Q: The target is a porin family protein from Ekhidna sp.

Target sequence: MKNLLQILLFGIALSGFSQTIGIKGGLNLGKEKATASGITITSQTNTSFMVGLYSEYETSEDLFFSPELIFSIDGGKFEFFGASATDRFTYISAPLLMKYYATEKFSLHAGPQIGVLLKGESEVDGMKEDFKEFVKPLNLSFDFGAEVHLSALNFGFRYVLGLSNLNDAPDLDGKIRLNSVQIYLAFPLTF

Starting minibinder: DPILRVFAFVAHRSIINGARLLDLWKEDDSYYALLESRKGDKIIYKLFKFNENGELVDFYREEQ

The predicted pose of the binder on its target:
Amino acid sequence: MKNLLQILLFGIALSGFSQTIGIKGGLNLGKEKATASGITITSQTNTSFMVGLYSEYETSEDLFFSPELIFSIDGGKFEFFGASATDRFTYISAPLLMKYYATEKFSLHAGPQIGVLLKGESEVDGMKEDFKEFVKPLNLSFDFGAEVHLSALNFGFRYVLGLSNLNDAPDLDGKIRLNSVQIYLAFPLTF
Amino acid sequence: DPILRVFAFVAHRSIINGARLLDLWKEDDSYYALLESRKGDKIIYKLFKFNENGELVDFYREEQ
């Protein structure tokens, strides 16, 4: 109970200091890049979603620091010889972005992101298998994108470039990296 | 091709789980693949059963 009240009070205090706080959500178009024994394969797109909170704090004219908290499902789909495997990586992530407003209606953003793996699951022929124990718990990424700021909502495009080799299995020199394209709407909340 | 589907499955598990194929055989109309994965001091064995079309229908896991 004490920790819940402290979390609530922290959230209230944070909203009081933010220039803007809002929610965002949209598509996460993930791809998995796998390398084993010198052979690299890029998956087909795994279409999923992202949703979360964002904030903007002005640092100088037209430049904002924009920390976010994002829930997303990443991964990829591999198809060979009629067989199919869908890998799903569920993350909670914190993008730490700098956002530059080139005009009142258009901004660019870029920055590092750290994600924490909540779940890893592969699905083949309706059979699901957890793989979280073979994947590193932290995923470092670099984000960049653009937003169009409309009167009722914002529209955004973001590329998430995975920098971490996520493979935590000791054998076979395998490497796994995740990239995604995010296409989203963002809705500022007024306080 | 059923056997190619099984080999594709094994290749995928080699990537995502670091799995190694210990044995592959056909019995009646089913294919079986025994895979080994390691994590720290644990050894994980999985036996995968595929039907005659190369579709995964069951598996069993054992830790040591």
């Amino acid at each position: 109970m004490k920790n819940l009240l402290q979390i609530l009070l922290f959230g209230i205090a944070l909203s009081g200091f933010s220039q803007t706080i809002g929610i965002k959500g949209g598509l996460n178009l993930g791809k998995e890049k796998a390398t084993a024994s010198g052979i690299t394969i890029t998956s087909q797109t795994n279409t999923s979603f992202m949703v979360g909170l964002y904030s903007e704090y002005e640092t100088s004219e037209d430049l904002f620091f924009s920390p976010e908290l994002i829930f997303s499902i990443d991964g990829g789909k591999f198809e060979f010889f009629g067989a199919s495997a869908t890998d799903r990586f569920t993350y909670i992530s914190a993008p730490l972005l700098m956002k530059y407003y080139a005009t009142e209606k258009f901004s660019l953003h870029a920055g590092p992101q750290i994600g924490v793996l909540l779940k890893g699951e592969s699905e083949v022929d309706g059979m699901k298998e957890d793989f979280k124990e073979f994947v590193k718990p932290l995923n470092l990424s670099f984000d960049f994108g653009a937003e169009v700021h409309l009167s009722a909502l914002n529209f955004g495009f973001r590329y998430v470039l995975g920098l971490s080799n996520l493979n935590d299995a000791p054998d076979l020199d395998g490497k796994i990296r995740l990239n995604s394209v995010q296409i989203y709407l963002a809705f500022p909340l007024t306080f | 091709d059923p056997i190619l589907r099984v080999f594709a499955f094994v290749a995928h598990r080699s990537i995502i789980n670091g799995a190694r194929l210990l044995d592959l055989w056909k019995e009646d109309d089913s294919y079986y693949a025994l895979l080994e994965s390691r994590k720290g001091d644990k050894i994980i064995y999985k036996l995968f059963k595929f039907n005659e079309n190369g579709e995964l229908v069951d598996f069993y896991r054992e830790e040591q």

A: Every structure and every effect on binding described here is computed, not measured.

Q: Tell me what K46I does to affinity for the target.

A: It is predicted to lower it sharply. The binder's Lys46, on strand 3, forms a salt bridge with the target's Glu129. Isoleucine cannot pair with that charge, which may be the cause, but the mutant has no reliable modelled placement to inspect. The starting design remains the template.

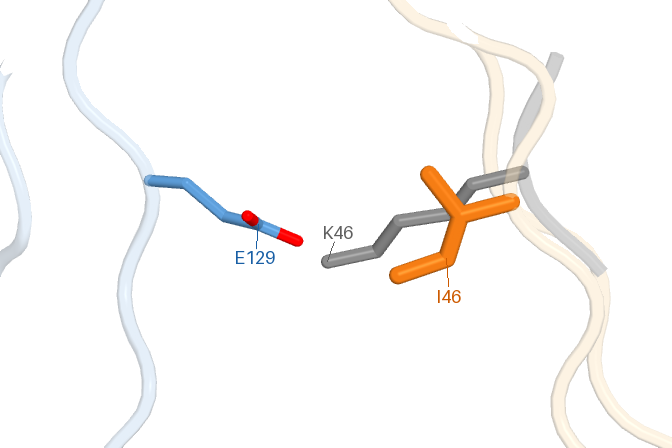
K46I beside the target's Glu129, with the old side chain gray, the new one orange and target residues blue. Here and below, any dashes link polar atoms that lie close in one sampled model; the description keeps to bonds found in a majority of the models.

Q: What verdict would you give L4Q for binding the target?

A: Neutral; predicted binding is about flat. Leu4, in the binder's helix 1, rests against the target's Phe81, and glutamine does too. This contact apparently tolerates a polar side chain. Leu4 stays.

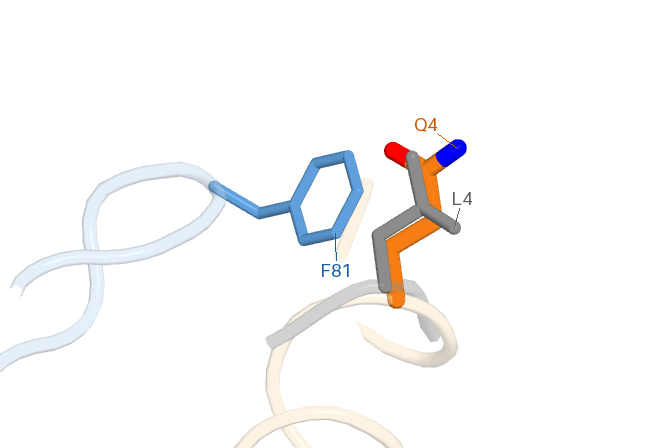
L4Q with the target's Phe81.

Q: Which direction does affinity move with A8V?

A: Hardly anywhere, as computed. Ala8, in helix 1, only grazes the target's Phe80, Phe81 and Ala83. The larger valine settles against Phe81 and Ala83, but the extra nonpolar contact brings no clear benefit, so it is not kept.

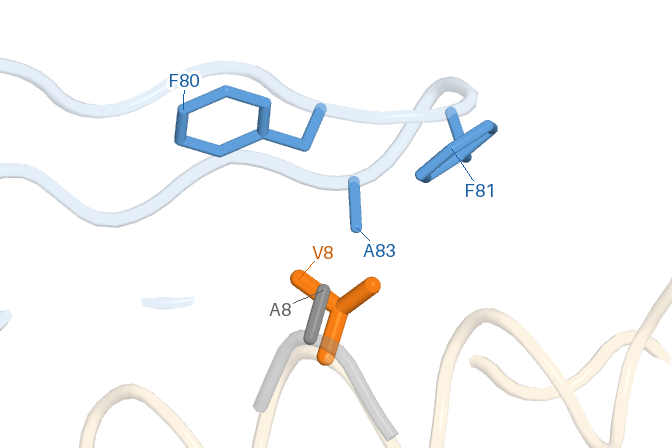
A8V with the target's Phe80, Phe81 and Ala83.

Q: Tell me what K39N does.

A: It lowers predicted affinity. Lys39, on the binder's strand 2, lies against the target's Glu133, hydrogen-bonds to its backbone and forms a salt bridge with the target's Asp168. The shorter, uncharged asparagine still touches Glu133 but loses both polar links with nothing in exchange, a plausible cost. The template is unchanged.

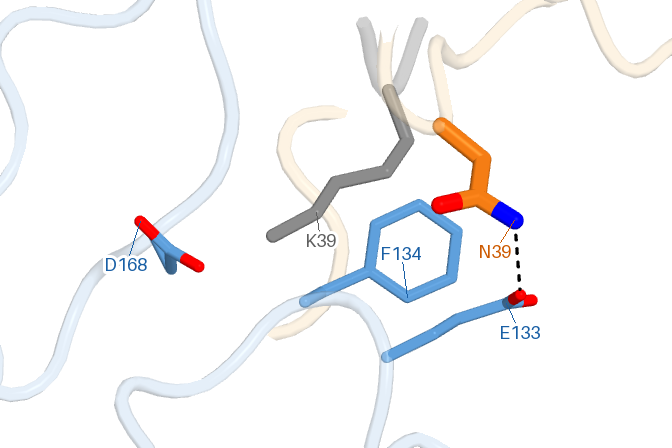
K39N with the target's Glu133, Phe134 and Asp168.

Q: Your verdict on R5H?

A: Unfavourable; modelled binding goes down. From helix 1, Arg5 makes a salt bridge with the target's Asp125 and a hydrogen bond to the backbone of its Gly82. Histidine, shorter and mostly neutral, retains only the contact with the target's Ala83. The binder's Ile15 also leaves the target's Ala34 and Ile176, so Arg5, which stays, may help seat the helix.

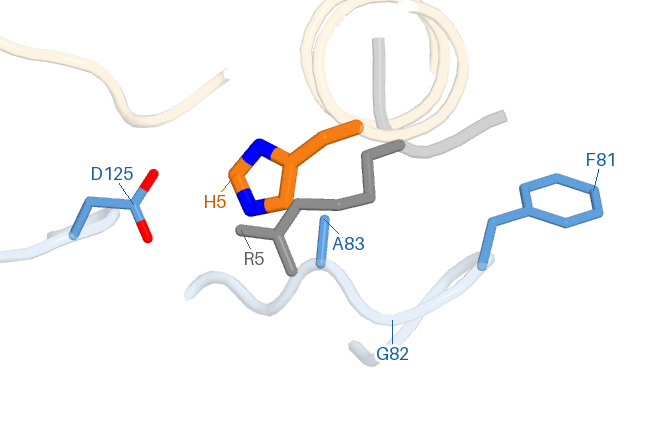
R5H with the target's Phe81, Gly82, Ala83 and Asp125.

Q: Which way does affinity move with N17H?

A: It is expected to stay about level. Asn17, in helix 1, touches the target's Phe134, whereas histidine touches Phe131. Trading one aromatic neighbour for another seems an even exchange, and the mutation is dropped.

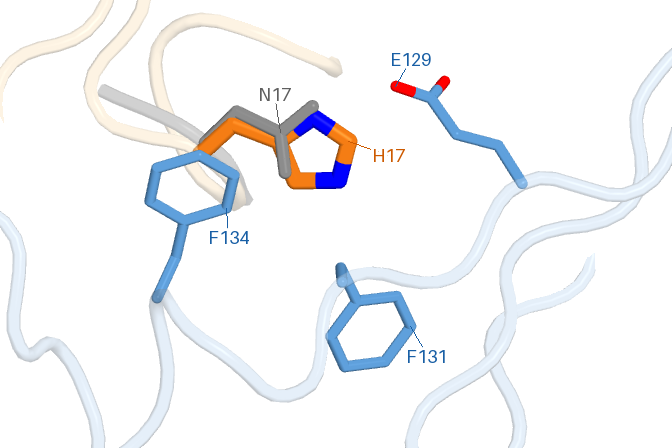
N17H with the target's Glu129, Phe131 and Phe134.

Q: Tell me what K39M does to affinity.

A: It leaves it essentially unchanged in the prediction. Methionine gives up lysine's links to the target's Glu133 and Asp168 and lies against Phe134 and Ala169 instead. That nonpolar contact may supply the compensation asparagine lacks. Lys39 stays.

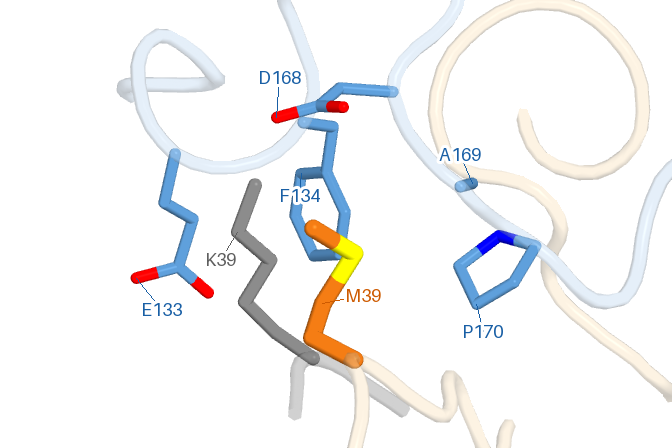
K39M with the target's Glu133, Phe134, Asp168, Ala169 and Pro170.

Q: What verdict would you give R13Y?

A: Strongly unfavourable; predicted binding falls a long way. Arg13, in helix 1, forms a salt bridge with the target's Glu129. Tyrosine replaces a flexible cation with a rigid, neutral ring, and either difference could matter. The resulting complex is too uncertain to read contacts from, and the template keeps Arg13.

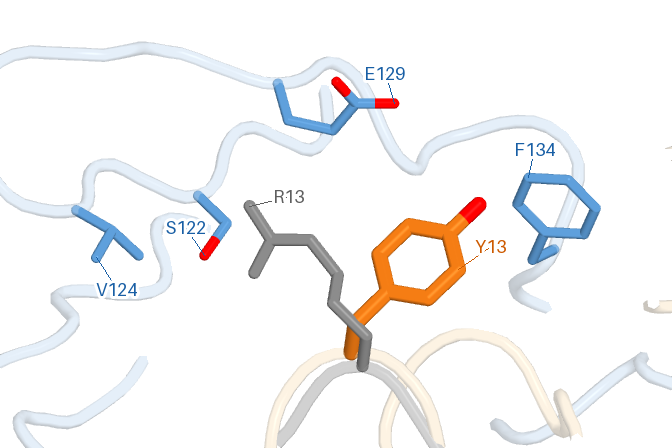
R13Y with the target's Ser122, Val124, Glu129 and Phe134.

Q: Which direction does affinity take with K46M?

A: Downward, as modelled, though less steeply than with isoleucine. Methionine resembles lysine in shape, yet it loses the salt bridge and only brushes the target's Glu129. Both uncharged replacements do worse, suggesting that the charge matters, so Lys46 stays.

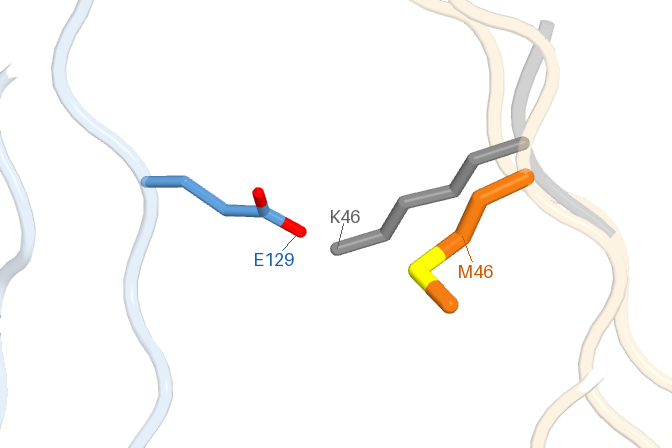
K46M with the target's Glu129.

Q: Tell me what E55V does.

A: It leaves computed affinity about the same. Glu55, in a binder loop, touches the target's Asp125, as does valine. Removing an acid next to another acid might sound helpful, but no clear gain appears and the template stands.

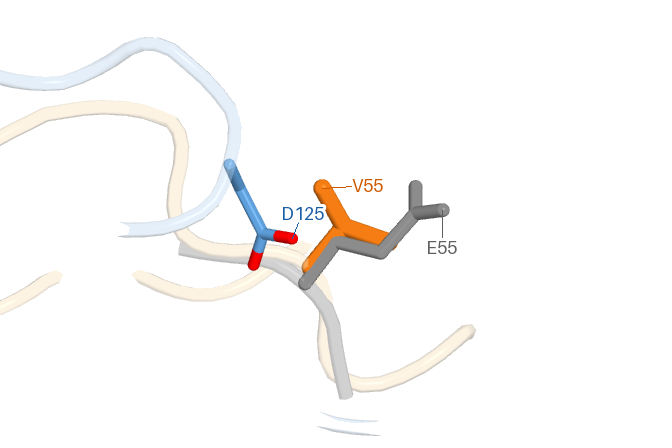
E55V with the target's Asp125.

Q: What is the verdict on K39R?

A: Unfavourable; predicted binding goes down. Arginine reproduces lysine's salt bridge to the target's Asp168 and its hydrogen bond to the Glu133 backbone. The contacts do not explain the loss, and the mutation is set aside.

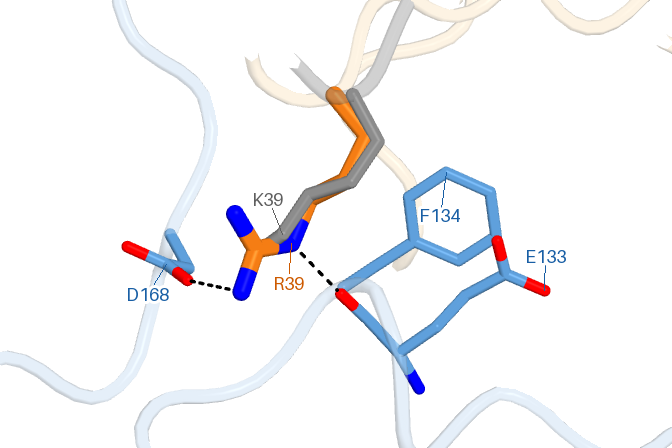
K39R with the target's Glu133, Phe134 and Asp168.

Q: Which direction does affinity move with F9V?

A: Upward, in the prediction. Position 9, in helix 1, meets the target's Val124 with either side chain. With valine, the binder's Arg13 gains a hydrogen bond to the target's Ser122 and lies closer against Glu129, while Ile15 loses contact with the target's Ala34 and Lys39 loosens against Glu133. The smaller residue may let the helix settle better, though similar Arg13 shifts occur in steps that bring no gain. F9V enters the template.

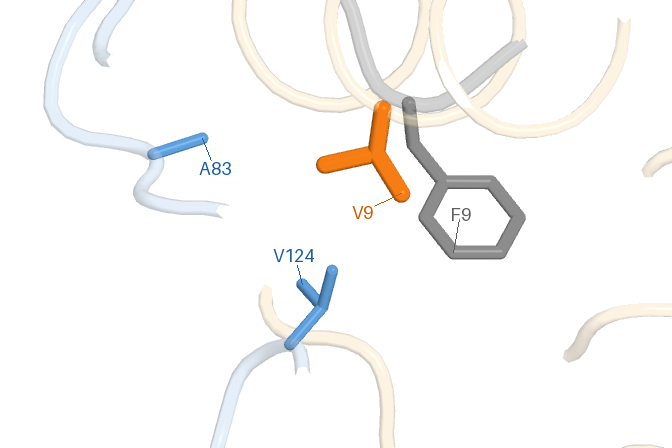
F9V with the target's Ala83 and Val124.

Q: Tell me what N17M does on that template.

A: It raises predicted affinity. Here Asn17 hydrogen-bonds to the target's Glu129 and touches Phe134. Methionine gives up the bond and keeps the Phe134 contact. A flexible, nonpolar chain probably suits this aromatic patch better than asparagine does, or than histidine did on the starting design. N17M is carried forward with F9V.

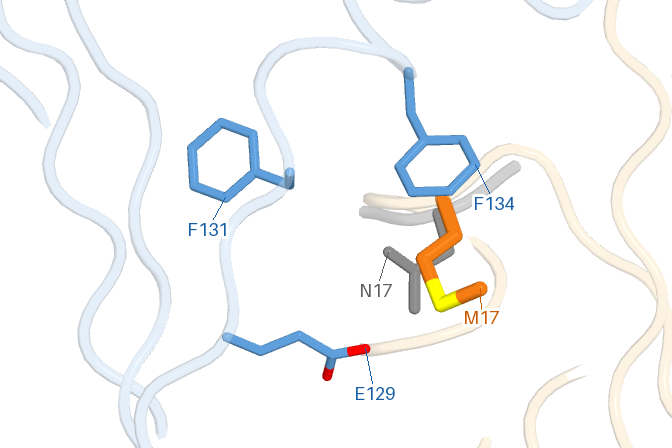
N17M with the target's Glu129, Phe131 and Phe134.

Q: What verdict would you give F48Y?

A: Favourable; modelled binding goes up. Phe48, on the binder's strand 3, lies against the target's Glu129. Tyrosine preserves that contact and adds a hydrogen bond, its hydroxyl being a natural partner for the acid. The binder's Met17 also gains contact with the target's Glu129 and Phe131, and Ile16 with Asp87, which may contribute. F48Y joins the template.

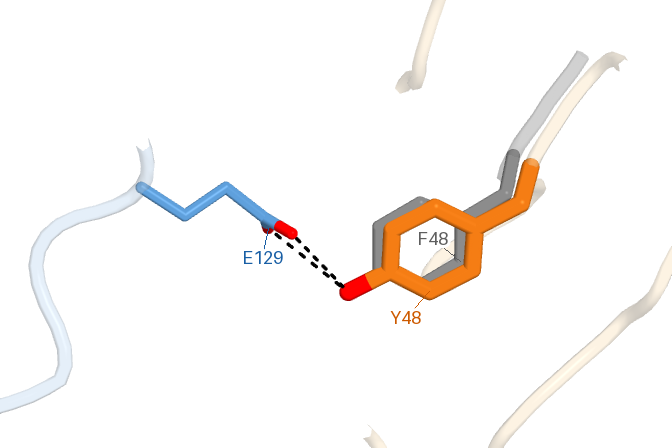
F48Y with the target's Glu129.

Q: Which way does affinity go with H12Y?

A: Steeply downward, as computed. His12, in helix 1, sits against the target's Phe78, Ala85 and Asp87 and hydrogen-bonds to Asp87. Tyrosine keeps that bond, adds one to Ser122 and trades Phe78 for Phe80 and Val124. However, the binder's Ile15 loses the target's Ala34 and Ile176, and Arg13 loosens against Glu129. The bigger ring may push the helix out of position despite its own new contacts. His12 stays.

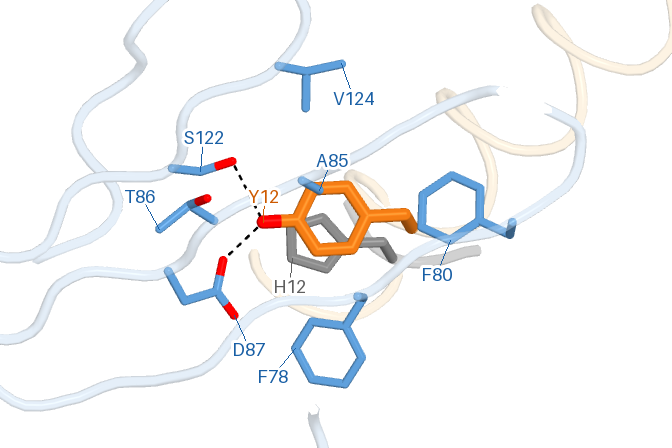
H12Y with the target's Phe78, Phe80, Ala85, Asp87, Ser122 and Val124.

Q: Tell me what K39L does to affinity.

A: It leaves it roughly unchanged in the model. In this template, Lys39 offers only its hydrogen bond to the backbone of the target's Glu133. Leucine exchanges that for contact with Glu133 and Phe134. As with methionine, nonpolar contact seems to compensate without improving matters, so it is not adopted.

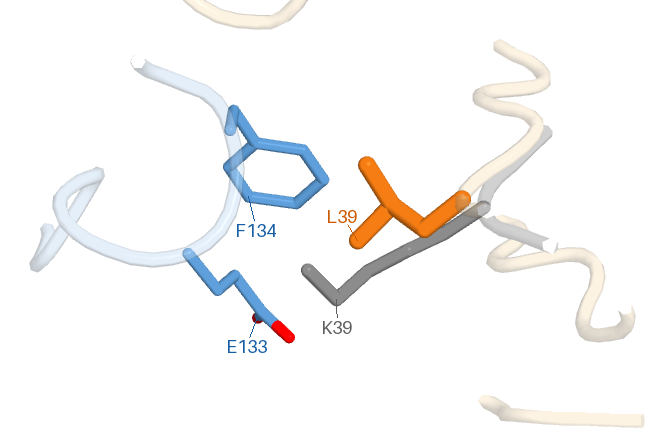
K39L with the target's Glu133 and Phe134.

Q: What verdict would you give R13F?

A: Unfavourable; predicted binding goes down. Phenylalanine touches the target's Val124 and Glu129 but cannot make arginine's salt bridge to Glu129 or its hydrogen bond to Ser122. Together with the tyrosine result, this suggests that an aromatic ring is a poor substitute for the long cation. Arg13 stays.

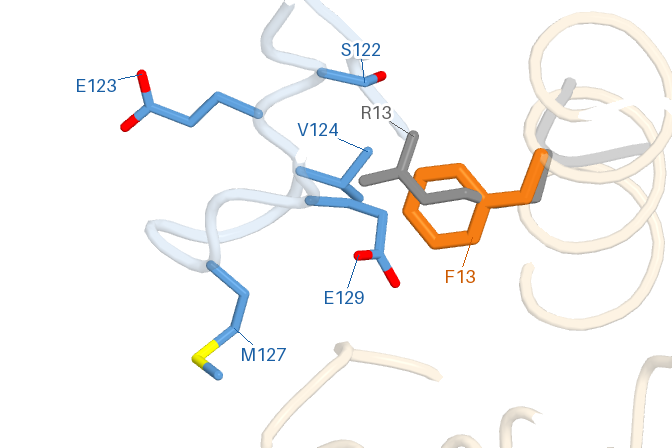
R13F with the target's Ser122, Val124, Met127 and Glu129.

Q: Which design is best overall?

A: The one carrying F9V, N17M and F48Y. It is predicted to bind far better than the starting design, with a confidently modelled interface.

Its sequence: DPILRVFAVVAHRSIIMGARLLDLWKEDDSYYALLESRKGDKIIYKLYKFNENGELVDFYREEQ

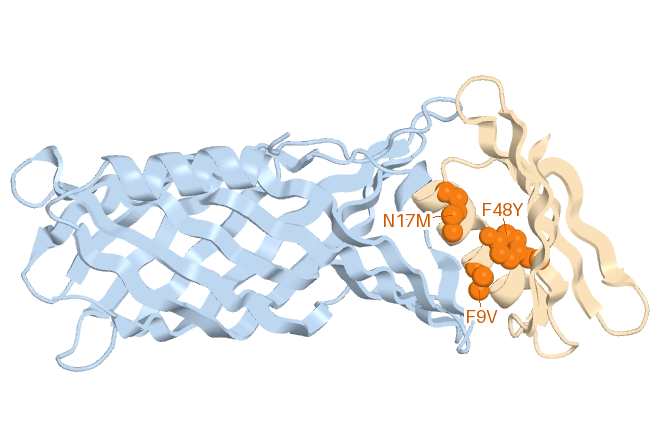
The whole final complex, with the target pale blue, the binder pale orange and the side chains that differ from the start as orange spheres.

Q: What does this target want from a binder?

A: The predictions favour surrounding the target's Glu129 with complementary partners: positive charges from the binder's Arg13 and Lys46, and a hydroxyl from Tyr48. Along helix 1, they favour Arg5 reaching the target's Asp125 and Gly82, a compact Val9 against Val124, His12 bonded to Asp87, and a flexible, nonpolar Met17 beside Phe131 and Phe134.

The binder's Ile15, Ile16, Ile44, Leu56 and Phe59 add nonpolar contact, and Arg61 pairs with the target's Glu133, though none of these is tested by mutation. Positions 4, 8 and 55 tolerate the substitutions tried, and position 39 does about equally well with lysine, methionine or leucine.

The predictions argue against removing the charge at binder positions 5, 13 or 46, enlarging His12 to tyrosine, or placing asparagine or arginine at 39. Extra contacts at one position are not enough to raise predicted affinity, especially when neighbouring residues lose theirs.